The target is a bacterial DUF309 domain-containing protein, or possibly one domain of it. The site lies mostly on helices, with some loop residues at its edge, and presents a mixture of acidic, aromatic and aliphatic side chains.

Target sequence: MRHEDLQRGIAFFNHGEFLKCHDYFEELIPLVSGQDAEFLHGLIELAAACYHLKQGNVFGARYLLTSAIDLFTPCRPSYQGFDIEGLLAQIERCRLLTDGLEDDEDIGFDESHLPQIHRK

The binder is a 65-residue minibinder built from two helices, starting from this sequence: MTKEEKKEVKKELRKEAQKELNEGAAEVEKLAEEKGLTKSATRRLKYLVVEAISDELMRRLKAVN

Computed backbone of the complex, before any changes:
């Protein structure tokens, strides 16, 4: 997997373009294997989770955040120059914020609480 | 429908969605064992199940409003 392709998809994520991030990495999945494929699946699921949170869908997001944690855990502490330990901490905080929430039309999930993927 | 009545209906919809998710995940695990699916293929199928159930739940919740 080319590092430039990874950086491009992660830039979509960090700019809040979660559907673009999701679609971009979905198209790359057939071209990768092994831990690279697992890492891309984690990014895809995290992007989907963040999209759902913005739509007020805590139910779908909660499952996807937990699944993303499982996919990123083998990538600790860093992968391809990205800080996975920090990312996992952010995802866990995000998941905990959803534990007591119900899908509520009055309060959406603030984008400022969503994870950011930082370089190491 | 009153606000309280809407809240109760949404609660039941979420309960049914959780049940569907648990049952769907169990069916994927059964299929994976029967067909010898890889861990990756199994995870992908569960992802698709979650997406389908989540999308339907959101549609139903919006209809209550």
């Amino acid at each position: 997997m080319r590092h430039e392709d990874l950086q491009r998809g992660i830039a979509f994520f960090n700019h809040g373009e979660f559907l673009k991030c999701h679609d971009y990495f979905e198209e790359l999945i057939p071209l990768v294997s092994g831990q690279d494929a697992e890492f891309l699946h984690g990014l895809i699921e995290l992007a989907a989770a963040c999209y759902h949170l913005k739509q007020g869908n805590v139910f779908g997001a909660r499952y996807l955040l937990t699944s993303a944690i499982d996919l990123f855990t083998p990538c600790r502490p860093s992968y391809q120059g990205f800080d996975i330990e920090g990312l996992l901490a952010q995802i866990e905080r995000c998941r905990l914020l959803t534990d007591g929430l119900e899908d509520d039309e009055d309060i959406g999930f603030d984008e400022s609480h969503l994870p950011q993927i930082h370089r190491k | 429908m009153t606000k309280e009545e809407k809240k109760e209906v949404k609660k039941e919809l979420r309960k049914e969605a959780q049940k569907e998710l648990n049952e769907g995940a169990a069916e994927v695990e059964k299929l994976a064992e029967e067909k010898g699916l890889t861990k990756s293929a199994t995870r992908r199928l569960k992802y698709l199940v979650v997406e389908a159930i989540s999308d339907e739940l959101m549609r139903r919740l919006k209809a209550v409003n």

All structures and outcomes here come from computational prediction rather than measurement, so real binding may differ. Each variant makes one or more substitutions in the binder and is compared with the best design so far, which at first is the starting design.

The first variant combines R14→E, R43→Q, R44→N and N65→D. On the binder's second helix, R43 forms a salt bridge with the target's E38 and touches L71, while R44 pairs with the target's E26 and lies against H41. R14 and N65 have no consistent partners. The modelled interface deteriorates sharply, and the binder can no longer be placed reliably. Losing both salt bridges while becoming more negative near an acidic surface is a plausible cause, though no single substitution can be blamed.

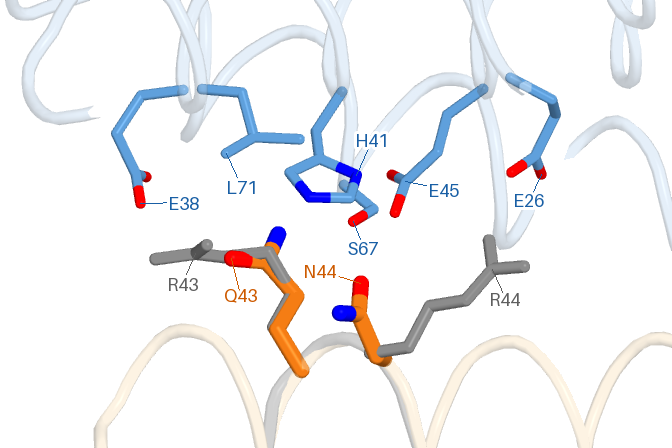
R43→Q and R44→N, overlaid on the earlier design's pose near the target's E26, E38, H41 and L71, with old side chains gray, new ones orange and target residues blue. Dashes in these pictures mark polar contacts in a single prediction; some don't hold up in repeat predictions, and the text doesn't count them.

L61→K alters a residue late in the second helix that makes no lasting contact with the target. The prediction is essentially unchanged. The lysine reaches the target's F59, as does binder L13, but binder Q18, L21 and I53 lose touch with that ring. Contacts seem to be traded rather than added, and the leucine stays.

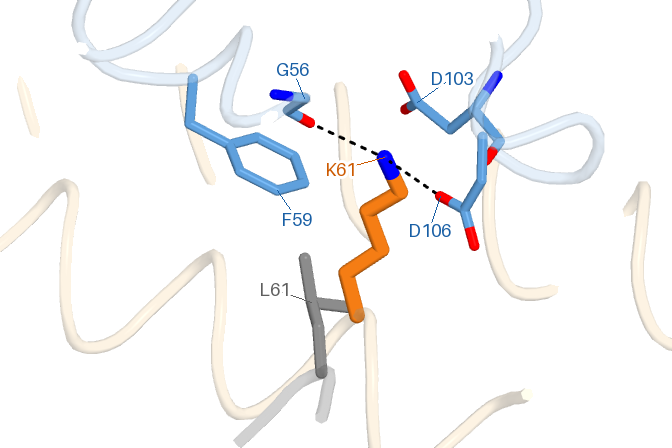
L61→K with the target's G56, F59, D103 and D106.

V50→F enlarges a side chain in the middle of the second helix, where the valine rests on the target's Y63. This variant comes out level in the prediction. The phenylalanine spreads across the target's H52, G60, Y63 and L64, while binder I53 comes away from F59. There is apparently room for a ring here, but more contacts need not mean a better interface, and it is not kept.

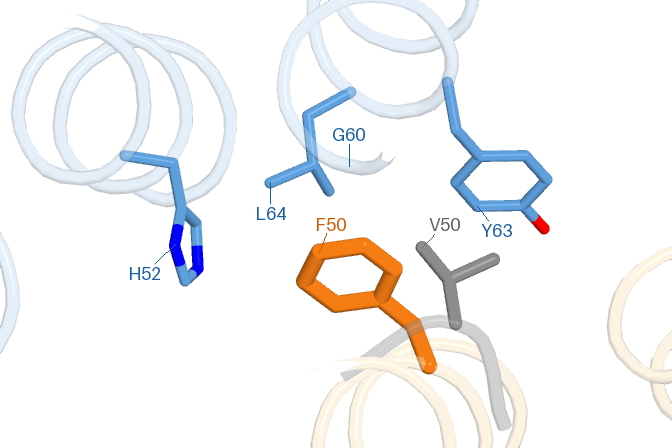
V50→F among the target's H52, G60, Y63 and L64.

On the first helix, Q18→E puts a charge on a residue that leans against the target's F59. The computed effect is neutral, and the glutamine stays. Glutamate has nearly the same shape and makes the same contact, which suggests that the amide itself matters little.

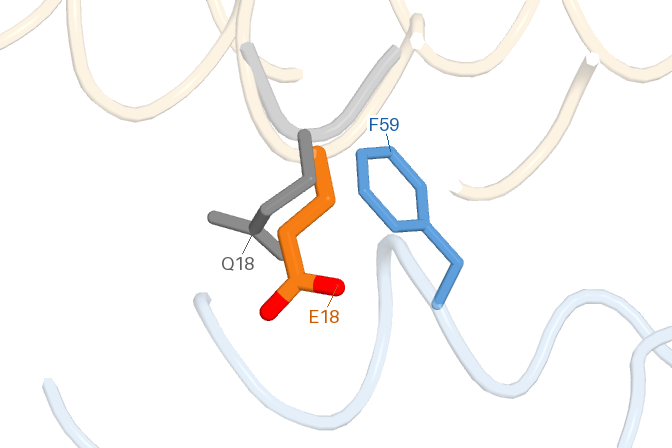
Q18→E beside the target's F59.

L21→H replaces a first-helix leucine touching both F59 and Y63 of the target. The modelled interface neither improves nor deteriorates. Histidine keeps both contacts, perhaps because its flat ring can also lie against aromatic side chains. Binder Y47, E51 and S54 pick up contacts with the target's A48, H52 and N57, respectively, to no net benefit, so the leucine remains.

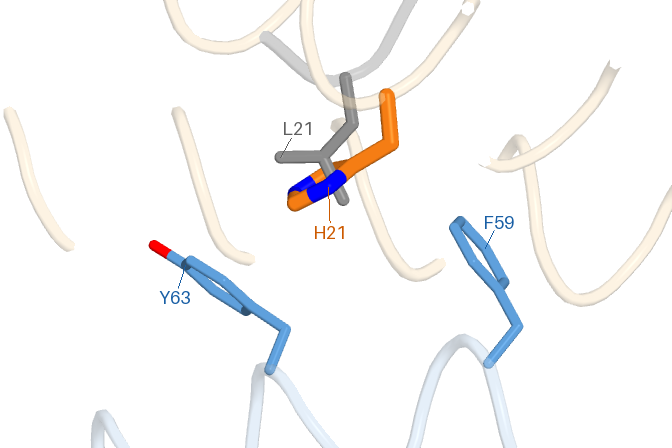
L21→H next to the target's F59 and Y63.

Another variant brings together L13→I, Q18→K, S54→D and N65→D. Binder L13 and N65 have no stable target contacts, Q18 touches F59, and S54 just grazes the target's H52, N57, F59 and G60. The combination is predicted to destabilize the complex and is dropped. No dependable pose emerges, so any explanation is tentative. An aspartate in the close quarters of position 54 might pay a price for shedding water, but it is not tested alone.

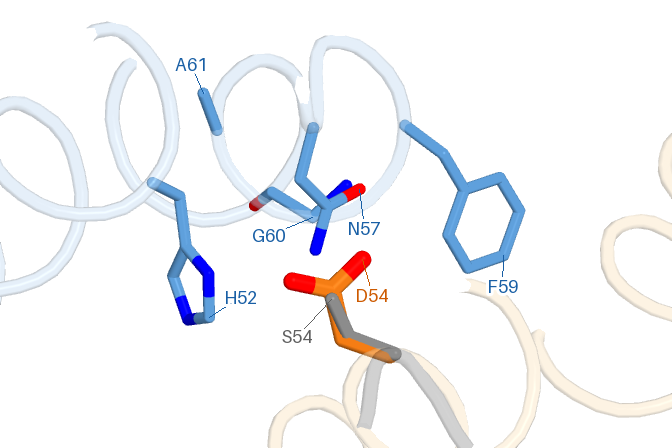
S54→D, overlaid on the earlier design's pose near the target's H52, N57, F59 and G60.

E33→K reverses a charge late in the first helix, at a position with no regular target partner. The prediction hardly moves, and the substitution is left behind. The lysine finds no partner either, and is probably too far away for its charge to count.

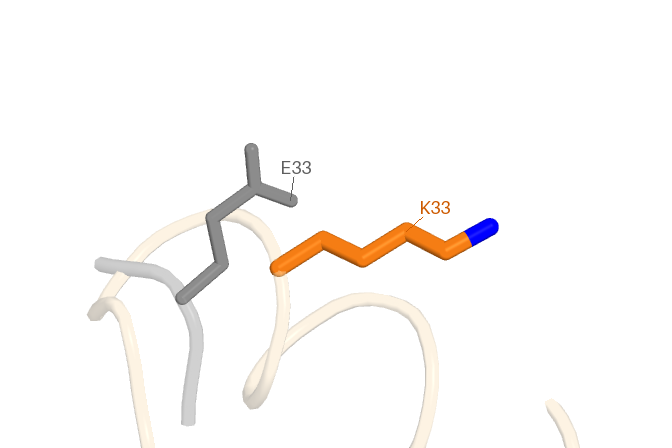
E33→K, with no target residue close enough to be drawn.

M58→S shortens a second-helix side chain that lies against N57, in a target loop. It is computed to be neither favorable nor unfavorable. Serine only brushes N57, so the methionine's contact appears to contribute little. The starting design remains the best design so far.

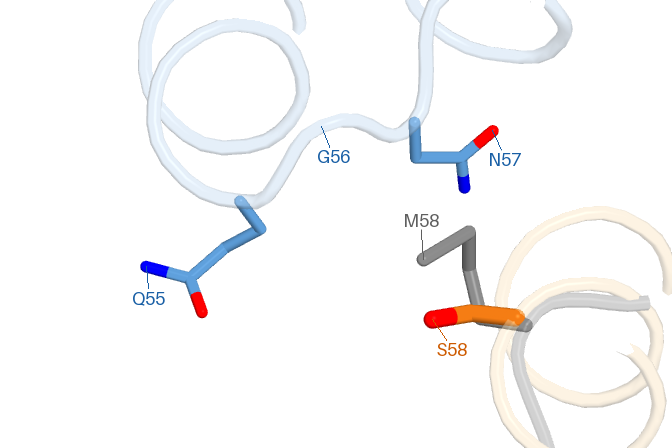
M58→S near the target's Q55, G56 and N57.

R43→Y exchanges the arginine that pairs with the target's E38 and touches L71 for an aromatic residue. The modelled interface improves greatly, and this becomes the best design so far. Tyrosine gives up the salt bridge but stays against L71. Binder K39 now meets the target's E38, Y47 reaches A48, and S54 touches F59. A broad, rigid ring probably covers the leucine better than a flexible charged chain does, and may help seat the whole helix. An exposed salt bridge can be worth little, since water already satisfies both charges.

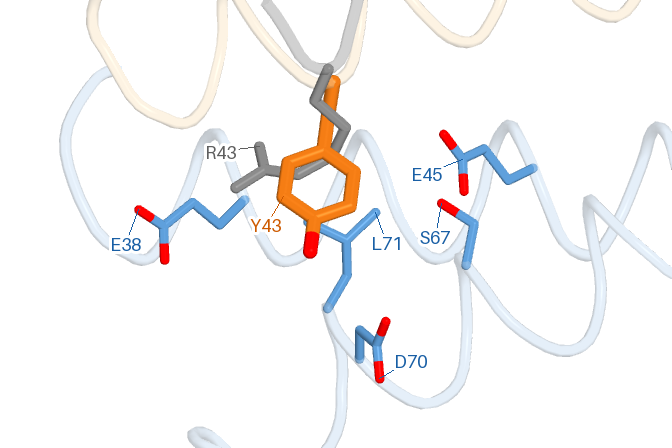
R43→Y with the target's E38, E45, S67, D70 and L71.

One helical turn earlier, S40→I replaces a serine that hydrogen-bonds to the target's H41. The variant comes out far ahead in the prediction and is carried forward along with Y43. Isoleucine fits against the target's A37, E38 and H41, while binder R44 gains a contact with I29 and its own hydrogen bond to H41. The likely gain is nonpolar surface buried where serine was too small to supply it, with the histidine still finding a polar partner.

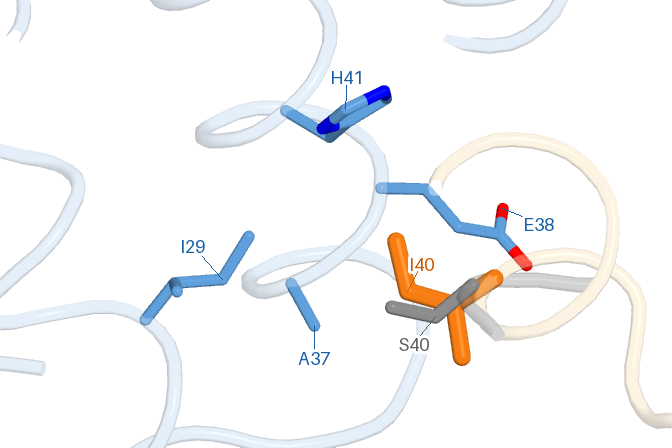
S40→I among the target's I29, A37, E38 and H41.

R44→L tries a nonpolar residue at that arginine, which now forms a salt bridge with the target's E26, lies along I29 and H41, and hydrogen-bonds to H41. This is computed to be unfavorable, so R44 stays. Leucine retains only the nonpolar contact with H41. The binder's neighboring residues suffer too: I40 loses the target's E38, Y43 loses a backbone hydrogen bond with H41, and Y47 loses the target's I44. Unlike position 43, this position seems to use both the length and the charged tip of arginine.

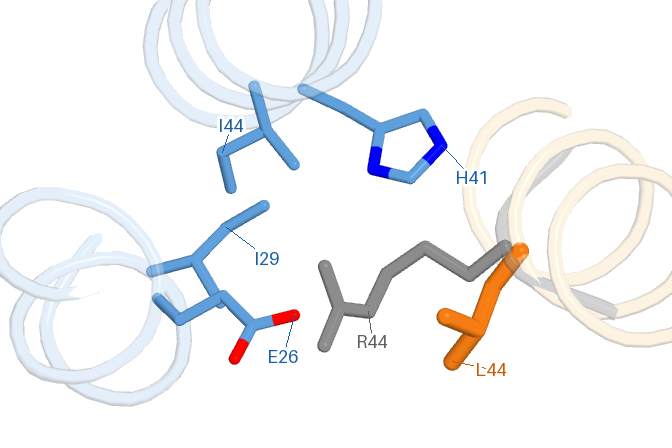
R44→L with the target's E26, I29, H41 and I44.

K15→E flips the charge of a first-helix residue that does not consistently touch the target. Predicted stability stays about where it was. The glutamate is equally out of contact, which likely explains the indifference, and it is not adopted here.

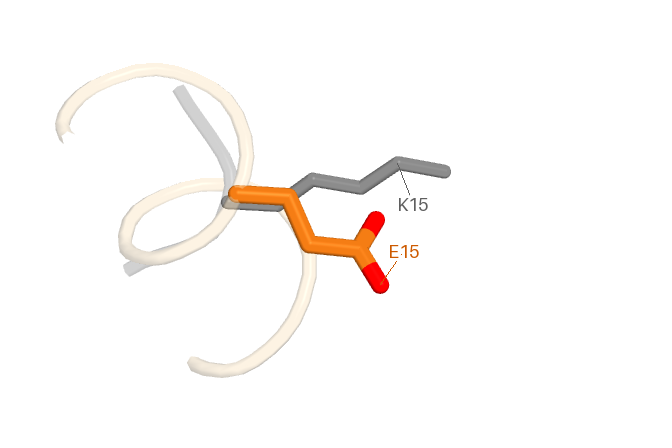
K15→E, with no target residue near enough to be shown.

I53→V trims a methyl group from a second-helix residue resting on the target's F59. The two designs are about even in the prediction, and the isoleucine stays for now. Valine still reaches the ring, so the extra carbon seems dispensable.

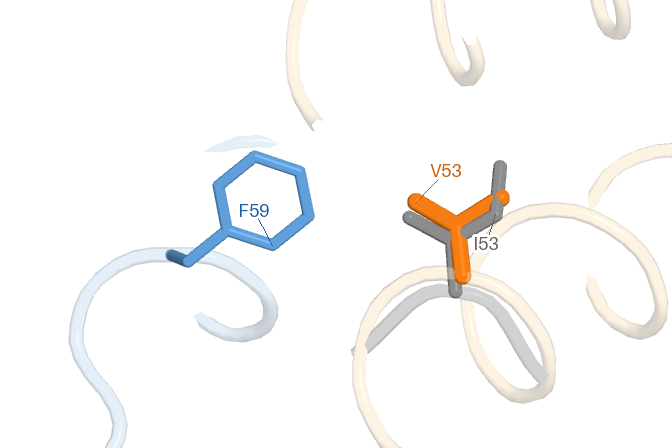
I53→V against the target's F59.

Y43→R, R44→F, Y47→L and E51→F together rework the target-facing side of the second helix. Binder Y43 touches the target's D70 and L71 and has the backbone hydrogen bond with H41, while R44 engages E26, I29 and H41. Y47 hydrogen-bonds to the target's H22 amid H41, I44, E45, A48 and L64, and E51 hydrogen-bonds to H52. The variant falls far behind in the prediction and is discarded.

The new R43 pairs with the target's E45 and hydrogen-bonds to S67, and both phenylalanines find surfaces to rest on. However, the polar links to the target's E26, H22 and H52 vanish, L47 touches only L64, and binder S54 loses its hold on N57 and F59. Removing the deeply nestled Y47 is probably costly, although its share cannot be separated from the rest.

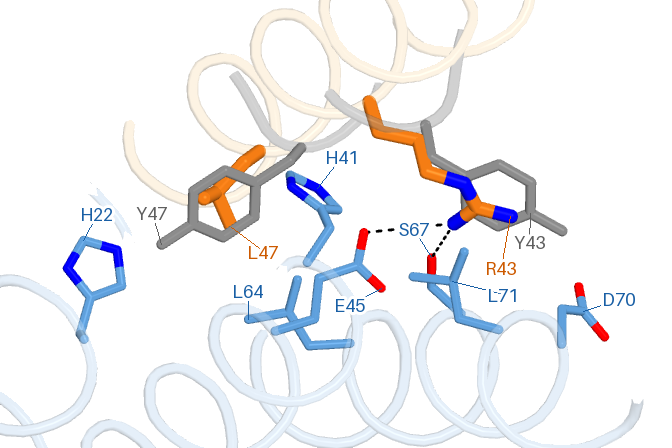
Y47→L and Y43→R with the target's H22, H41, E45, L64, S67 and L71.

The next variant combines I40→S and Y43→R, which restore starting residues, with V50→G and I53→V. Binder I40 covers the target's A37, E38 and H41, Y43 covers D70 and L71, V50 touches Y63, and I53 touches F59. The modelled interface deteriorates, and the set is not kept. The old hydrogen bond to H41 and salt bridge to E38 return, but binder R44 loses its I29 contact and its hydrogen bond to H41, and Q18 leaves F59. V53 still meets F59, whereas G50 scarcely reaches Y63. Undoing two earlier gains is the likeliest cause, and glycine may also weaken the helix.

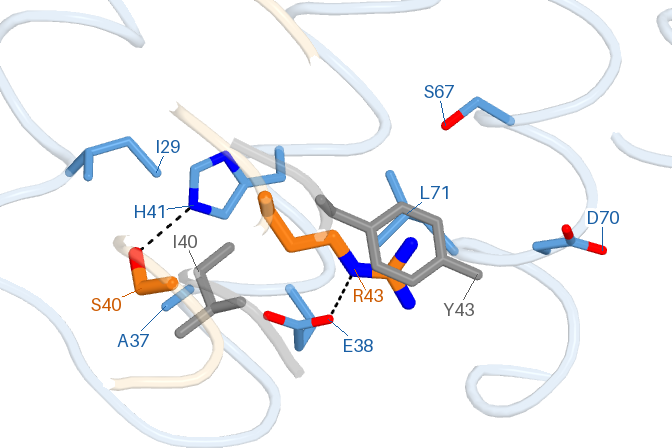
Y43→R and I40→S near the target's I29, A37, E38, H41, D70 and L71.

K15→E, A25→L, V50→A and I53→V change both helices at once. Binder K15 has no steady partner, A25 only skims the target's Y63, V50 rests on that same tyrosine, and I53 touches F59. This set is predicted to stabilize the complex, and all four substitutions enter the best design so far. L25 now makes proper contact with Y63, A50 and V53 keep their aromatic partners, and E15 remains out of contact. Because K15→E and I53→V were each neutral alone, a better fit around Y63 is a reasonable guess, with position 25 growing as position 50 shrinks. Neither of those changes is isolated, however.

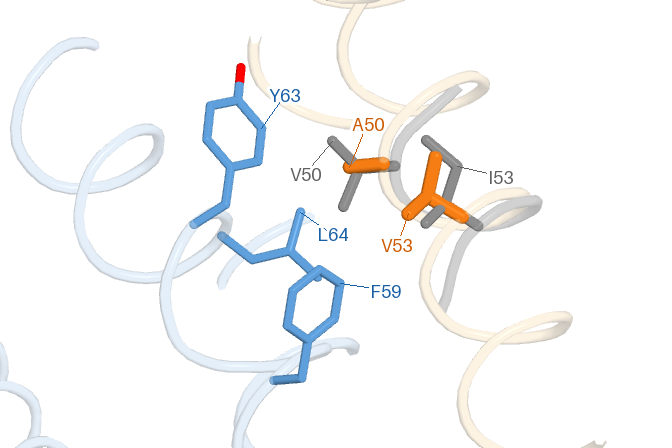
V50→A and I53→V with the target's F59, Y63 and L64.

R14→N, I40→L, E51→T and S54→L are then tried together. By now binder R14 forms salt bridges with the target's loop residues E102 and D103. I40 lies on A37, E38 and H41, E51 hydrogen-bonds to H52, and S54 hydrogen-bonds to N57 while touching F59. The result is computed to be unfavorable and is set aside. N14 loses the salt bridges, L40 misses H41, and T51 has no lasting partner. L54 meets the target's F59, G60 and L64 but cannot make serine's hydrogen bond, and binder V53 leaves F59. The added nonpolar contact apparently fails to repay these combined losses.

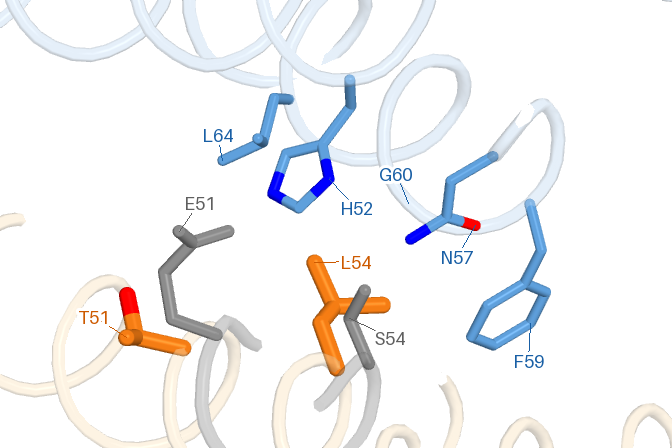
S54→L and E51→T near the target's H52, N57, F59, G60 and L64.

M58→T shortens the methionine, which now touches the target's D103 as well as N57. The prediction shows no real difference, and M58 stays. Threonine makes only a glancing contact with N57, as serine did, again suggesting that this position contributes little.

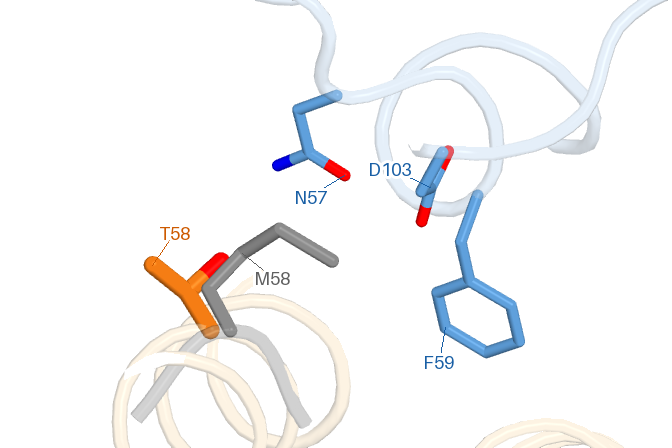
M58→T with the target's N57, F59 and D103.

The overall best design carries K15→E, A25→L, S40→I, R43→Y, V50→A and I53→V. It comes out far ahead of the starting design in the prediction, and its interface is modelled with confidence.

Final sequence: MTKEEKKEVKKELREEAQKELNEGLAEVEKLAEEKGLTKIATYRLKYLVAEAVSDELMRRLKAVN

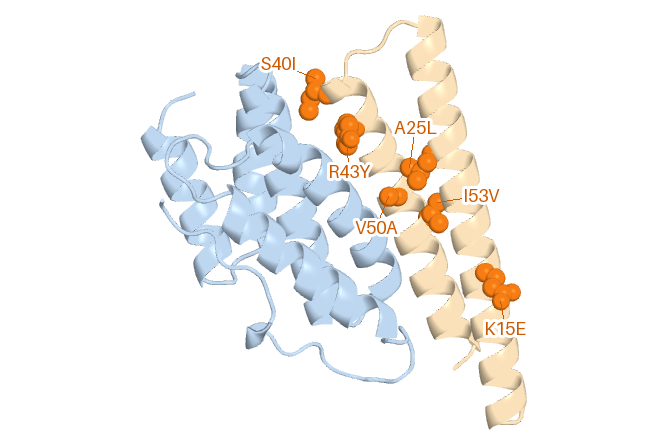
The whole final complex, with the target pale blue, the binder pale orange and the side chains that differ from the start as orange spheres.

The predictions favor a binder whose second helix carries the interface through positions 40, 43, 44 and 47. The best-supported choices are isoleucine at 40, against the target's A37, E38 and H41; tyrosine at 43, over L71; and arginine at 44, reaching past I29 and H41 to E26. Tyrosine at 47 lies among the target's I44, A48 and L64 and hydrogen-bonds to H22, though it was only ever replaced alongside other residues.

The target's F59 and Y63 form a more forgiving patch, covered in the final model by largely nonpolar side chains, including binder A17, L21, L25, A50, V53 and L57. Around it, the favored design keeps E51 and S54 for hydrogen bonds to the target's H52 and N57, and K10 and R14 for the acidic loop from E102 to D104, although their individual contributions are untested. Binder positions 15, 33, 58 and 61 tolerate the changes tried.

The predictions argue against a small polar residue such as serine at 40, arginine at 43 despite its salt bridge, and leucine in place of R44. They also disfavor stripping several polar partners at once, even when larger nonpolar side chains bring new contacts in exchange.